# Design review: a minibinder against a DUF2958 protein

The binder covered a helical surface of a DUF2958 domain-containing protein from Pseudomonadota, where phenylalanine, isoleucine and leucine side chains lay among polar, often basic, residues.

Target sequence: MKKTNTCARLSIEAFSALFELRSFINQSQKKVLALLMKGEEAEFFMNQLIALEKLVSSMPVTYQQDGKGDAAVVYLHYFAGGSDWYITEKDMAGGVAQAYGLAILNGDLEMAEMGYISIAELTQCGVEIDLYFKPCTLGQIKKTRGLLLEI

Starting 92-residue binder: MKKELEELEFLKKELKYLRDRARDRLETGGLTFEEVEEFMSRFLELYSKFEEMEKRYKNEVKDDEVKKLIKEIEKILEELNQLFKKFAKEER

In silico complex, binder last:
Amino acid sequence: MKKTNTCARLSIEAFSALFELRSFINQSQKKVLALLMKGEEAEFFMNQLIALEKLVSSMPVTYQQDGKGDAAVVYLHYFAGGSDWYITEKDMAGGVAQAYGLAILNGDLEMAEMGYISIAELTQCGVEIDLYFKPCTLGQIKKTRGLLLEI
Amino acid sequence: MKKELEELEFLKKELKYLRDRARDRLETGGLTFEEVEEFMSRFLELYSKFEEMEKRYKNEVKDDEVKKLIKEIEKILEELNQLFKKFAKEER
Repeated sequence: MKKTNTCARLSIEAFSALFELRSFINQSQKKVLALLMKGEEAEFFMNQLIALEKLVSSMPVTYQQDGKGDAAVVYLHYFAGGSDWYITEKDMAGGVAQAYGLAILNGDLEMAEMGYISIAELTQCGVEIDLYFKPCTLGQIKKTRGLLLEI
Repeated sequence: MKKELEELEFLKKELKYLRDRARDRLETGGLTFEEVEEFMSRFLELYSKFEEMEKRYKNEVKDDEVKKLIKEIEKILEELNQLFKKFAKEER
């Protein structure tokens, strides 16, 4: 009984990536992803998880983007309902307790603010990580969301 | 408390068995990629059960005996992940 070594190797790498990301992805989403990696679009989701793990592993930690303003890069996007969290830095100690980024709650652009974001709380509340998000600058996020005004 | 410990002990035994089998097979060089996928599938199944137990027994986690068992399970989970990462790096 044989499968191509490339397919099996990709599967092993993707499942390991999912485990490495276990603190960044809520439990329900991890279960769905494990199933999707065995379905008809398995290779797509495997590659997405492998790429996401590499991104999370290499992204800056809190304070490493201080002073960049709108040139700071957003690496992760979390969402639930009308709320969005755009993460620029992960926590220095463990990656999830005190990350940093832009929070837009219930689409309220006037109350949108930069600050500490607990990824741990997001995942505990079932907030989903956006698998289709591609890193871009905070300025691009603000322009897209209509937060153009203050630099 | 005894029920929580029995369930965690059973999970620990399942994980130790999986780890020991995976280590033995990887070290003797007899595994196919399909067999490794089966090990990975079982690994993730057991990890999912562990997460469910942690969530269900959240208040009991403060008991010293439960804490110790959870730490032992977390160590075995990490050992399994490292074994599979090593296998993926060494294969073509």

All structures and effects described here were predicted by computation, and none was checked by experiment. Each mutant was built from, and compared with, the best design so far, called the reference.

## 1. M40G

Met40, on binder helix 2, rested against target Phe15. Per the prediction, M40G appeared to boost binding, and this mutant became the reference. Glycine only grazed Phe15, while binder Val36 and Lys85 gained packing against target Ser11 and Glu20, respectively. Removing methionine may have let the helices settle better.

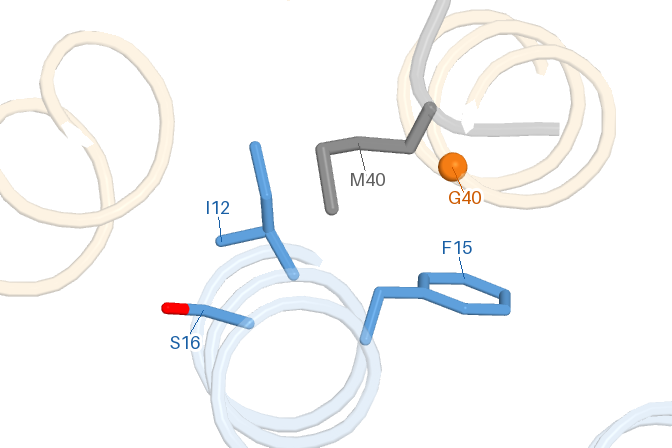
M40G beside target Ile12, Phe15 and Ser16, with the old side chain gray, the new orange and target residues blue. These views use one predicted model apiece and draw its polar contacts as dashes; the text follows the consensus of the predictions, so the two can differ.

## 2. G40A, R42E, A88S

Binder Gly40 grazed target Phe15, Arg42 had no steady partner, and Ala88 on helix 4 touched target Glu13. With these mutations, binding was likely to be far poorer. Ala40 met target Phe15, Ser88 met target Ile12, and binder Val36 lost target Ser11. No single cause could be separated out.

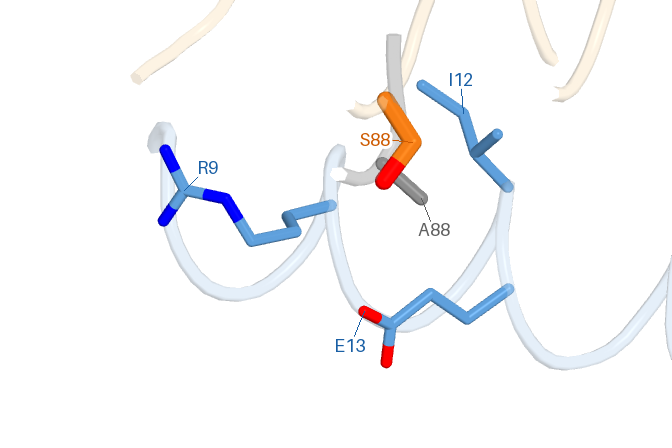
A88S with target Arg9, Ile12 and Glu13.

## 3. G40E, L77A, E90F

Binder Gly40 skimmed target Phe15, Leu77 on helix 4 lay against target Phe19, and loop residue Glu90 made no lasting contact. For this mutant, predicted affinity improved, and all three mutations were kept. Glu40 hydrogen-bonded to target Ser11 and packed against Phe15, plausibly suiting a partly polar site. Ala77 still touched Phe19, Phe90 found no partner, and binder Tyr47 gained a hydrogen bond to target Arg22.

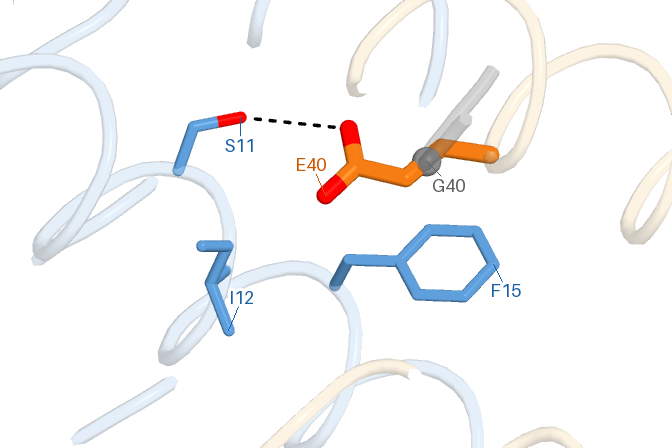
G40E with target Ser11, Ile12 and Phe15.

## 4. A77L

Binder Ala77, against target Phe19, reverted to leucine. With A77L installed, the design was expected to be an inferior binder. Leucine also reached Phe19, but the hydrogen bond from binder Tyr47 to target Arg22 disappeared. Alanine probably left room for that neighboring interaction.

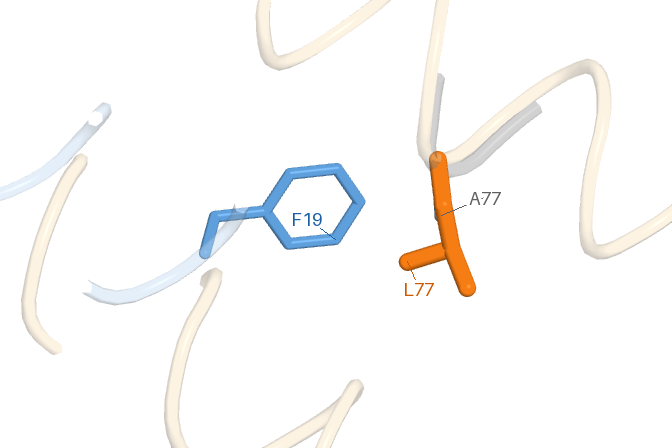
A77L with target Phe19.

## 5. E78D

Glu78, on binder helix 4, sat near the like-charged target Glu20. In the model, E78D appeared neutral and was not kept. Asp78 formed a salt bridge with target Arg22, while binder Glu40 lost its hydrogen bond to target Ser11, perhaps offsetting the gain.

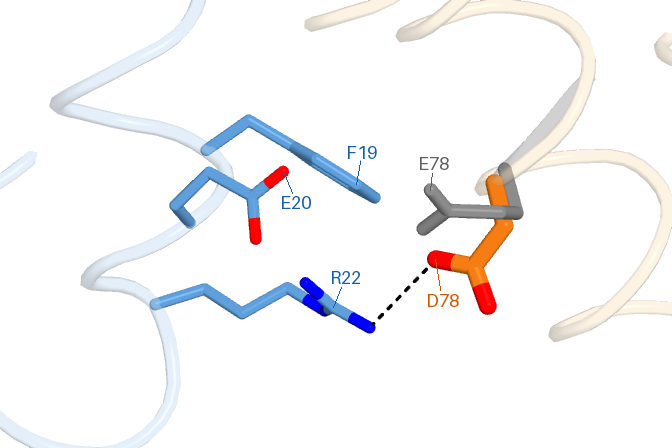
E78D with target Phe19, Glu20 and Arg22.

## 6. S48Y

Ser48, on binder helix 2, made a backbone hydrogen bond with target Gln27. If tyrosine replaced it, binding was likely to be comparable, so serine stayed. Tyr48 kept the bond and leaned on target Lys30 and Lys31, extra contact that apparently added little.

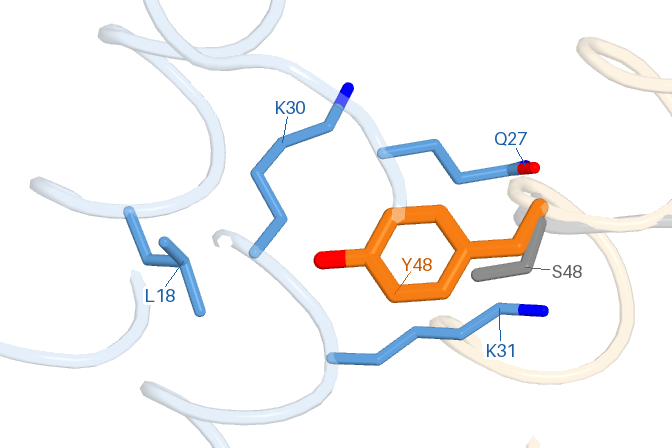
S48Y with target Leu18, Gln27, Lys30 and Lys31.

## 7. F33E, E51Q

On binder helix 2, Phe33 covered target Cys7 and Ala8, and Glu51 formed a salt bridge with target Lys30. For this mutant, computed affinity declined. Glu33 retained only Ala8, Gln51 hydrogen-bonded to target Gln27 and Lys30, and binder Glu40 lost its bond to target Ser11. Reduced packing, lost charge pairing or both could have been responsible.

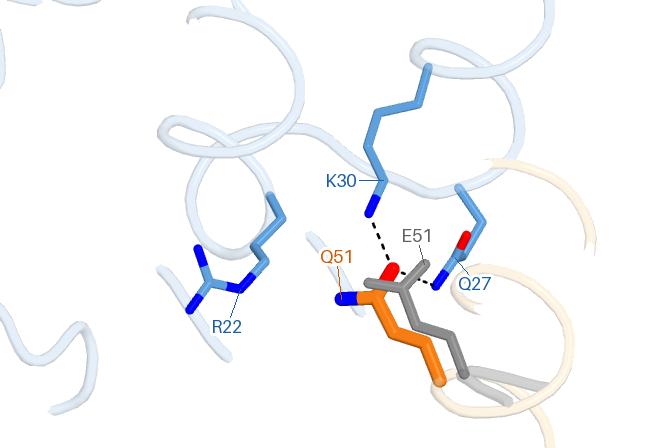
E51Q with target Arg22, Gln27 and Lys30.

## 8. E52R, E78S

Binder Glu52, on helix 2, paired with target Lys31, and Glu78 lay near target Glu20. With both mutations installed, predicted binding was weaker. Arg52 only brushed target Gln27, and Ser78 scarcely reached target Phe19 and Arg22. Trading a salt bridge for a positive charge near lysines probably contributed.

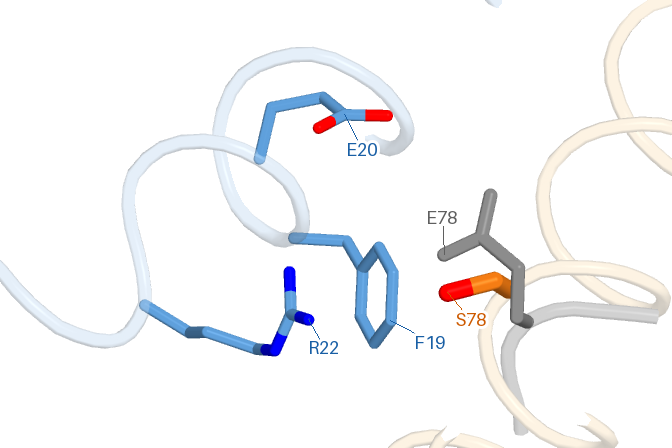
E78S with target Phe19, Glu20 and Arg22.

## 9. N81Y

Asn81, on binder helix 4, hydrogen-bonded to target Ser16 and Glu20 and touched Phe19. Per the prediction, N81Y appeared to compromise binding severely. The complex could not be modelled reliably, so the new contacts were unknown. A bulky ring presumably could not replace a compact amide serving both polar partners.

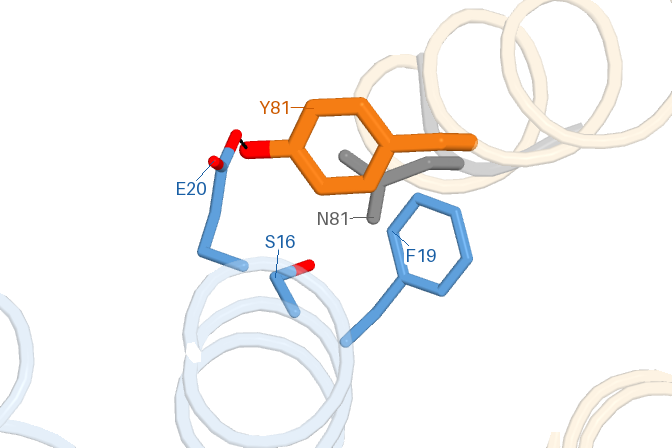
N81Y with target Ser16, Phe19 and Glu20.

## 10. E78A, E91K

Binder Glu78 neighbored target Glu20, and loop residue Glu91 touched target Asn5. If both were mutated, binding was likely to be poorer. Ala78 hardly reached target Phe19, and Lys91 had no stable partner. Any relief of repulsion from Glu20 was seemingly outweighed.

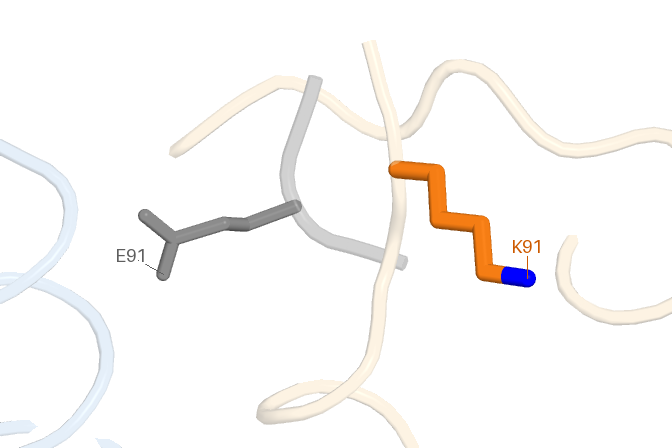
E91K, with the old binder laid onto the new pose and no target residue near enough to draw.

## 11. E78F

Binder Glu78, beside target Glu20, was replaced with phenylalanine. For this mutant, modelled affinity fell. The ring only skimmed target Phe19, and binder Phe43 and Phe84 both lost target Phe15. Across the mutants at position 78, an acid seemed preferred, perhaps because target Arg22 was nearby.

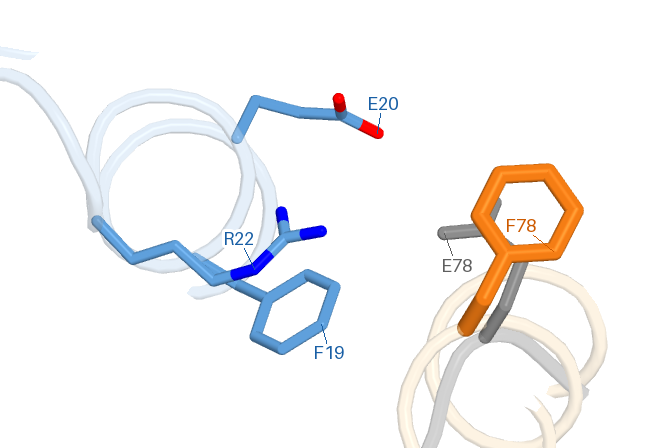
E78F with target Phe19, Glu20 and Arg22.

## 12. E40M, F43Y, F84M

Binder Glu40, Phe43 and Phe84 all touched target Phe15; Glu40 also bonded to target Ser11, and Phe43 met target Phe19. With these mutations installed, the design was expected to be a far inferior binder. Met40 kept Phe15 without the hydrogen bond, Tyr43 kept only Phe19, and Met84 had no steady contact. The central packing probably suffered, though the individual effects remained unresolved.

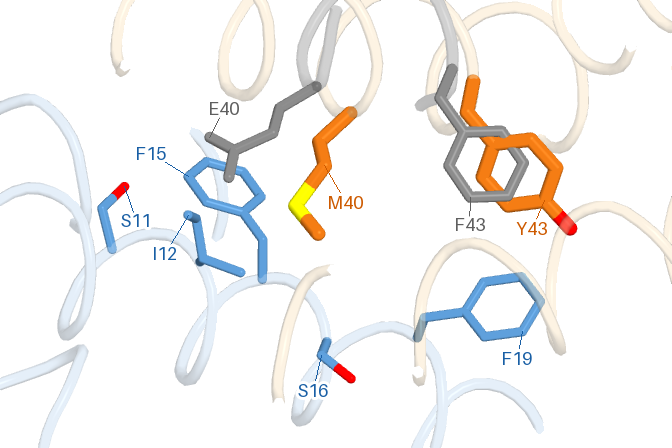
E40M and F43Y with target Ser11, Ile12, Phe15, Ser16 and Phe19.

## 13. V36M, E52D, A77L

Binder Val36, Glu52 and Ala77 contacted target Ile12, Lys31 and Phe19, respectively. In the model, the combination appeared to weaken binding greatly. Each replacement kept its partner, and Asp52 added a hydrogen bond to target Gln27. However, binder Tyr47 again lost its bond to target Arg22, and binder Phe84 lost target Phe15. Leu77, already unfavorable alone, likely explained part of the drop.

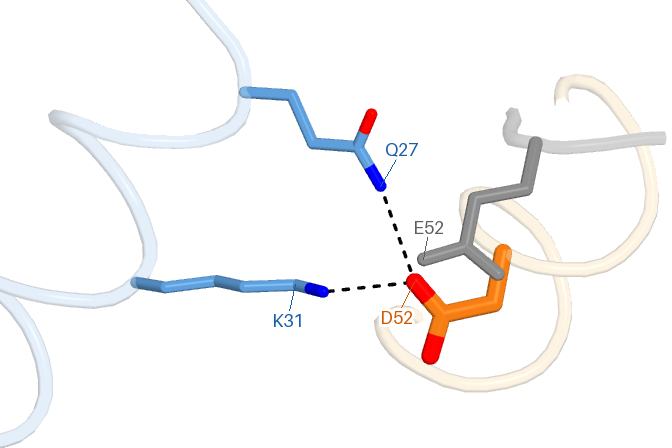
E52D with target Gln27 and Lys31.

## 14. L44F, E52D

On binder helix 2, Leu44 lay against target Phe15, and Glu52 paired with target Lys31. If both mutations were made, binding was likely to be better, and this mutant became the reference. Phe44 reached target Leu18, Lys30, Lys31 and Ala34, its broad ring plausibly suiting the nonpolar side chains and lysine stems. Asp52 kept the salt bridge and bonded to target Gln27. Neither mutation was tested alone.

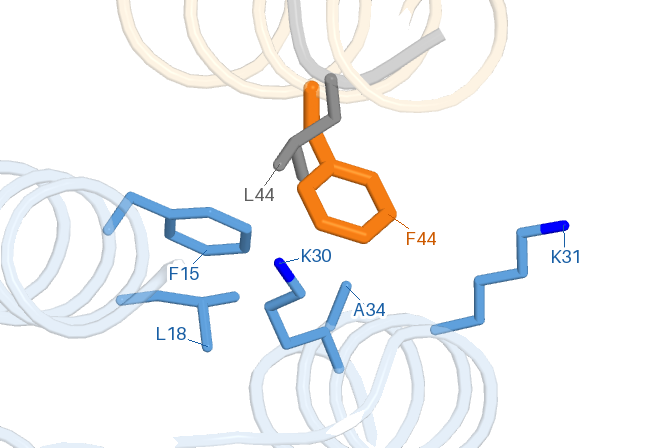
L44F with target Phe15, Leu18, Lys30, Lys31 and Ala34.

## 15. F43M

Phe43, on binder helix 2, rested against target Phe19. For the F43M mutant, predicted affinity declined. Met43 made no lasting contact and binder Phe87 lost target Ile12, although binder Ala88 gained a backbone hydrogen bond with target Arg9. A flexible chain probably fitted Phe19 less well than a rigid ring.

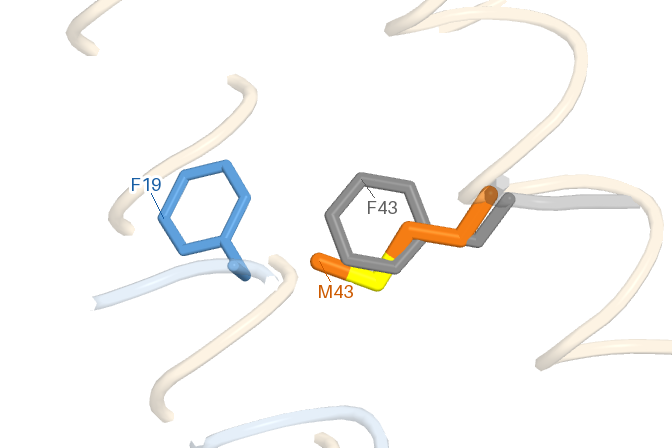
F43M with target Phe19.

## What the target wants from a binder

Mutant 14 was the best design, predicted to bind far better than the start, with a confidently modelled interface. It carried M40E, L44F, E52D, L77A and E90F.

Final sequence: MKKELEELEFLKKELKYLRDRARDRLETGGLTFEEVEEFESRFFELYSKFEDMEKRYKNEVKDDEVKKLIKEIEKIAEELNQLFKKFAKFER

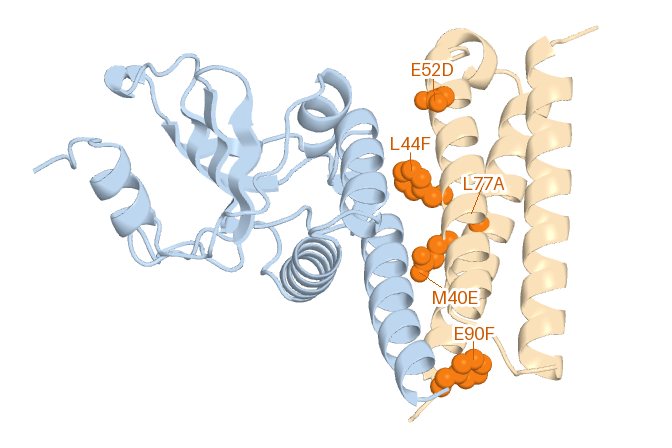
The final complex, with the target pale blue, the binder pale orange and side chains that differ from the start as orange spheres.

The predictions favored a nonpolar center, with binder Val36, Phe43, Tyr47, Phe84 and Phe87 covering target Ile12, Phe15 and Phe19, and a small alanine at position 77. Binder Phe33 and Phe44 extended the packing on either side.

Around this center, they favored matched polar partners: binder Asn81 for target Ser16 and Glu20, binder Glu40 for target Ser11, acids at 51 and 52 for target Lys30 and Lys31, and an acid at 78 near target Arg22. Support for Phe33, Glu40, Phe44 and the acids at 51 and 52 came only from combined mutations, and Phe90 had no evident role.

The predictions argued against tyrosine at binder position 81, leucine at 77, phenylalanine at 78 and methionine at 40 or 43, and more tentatively against a positive charge at 52.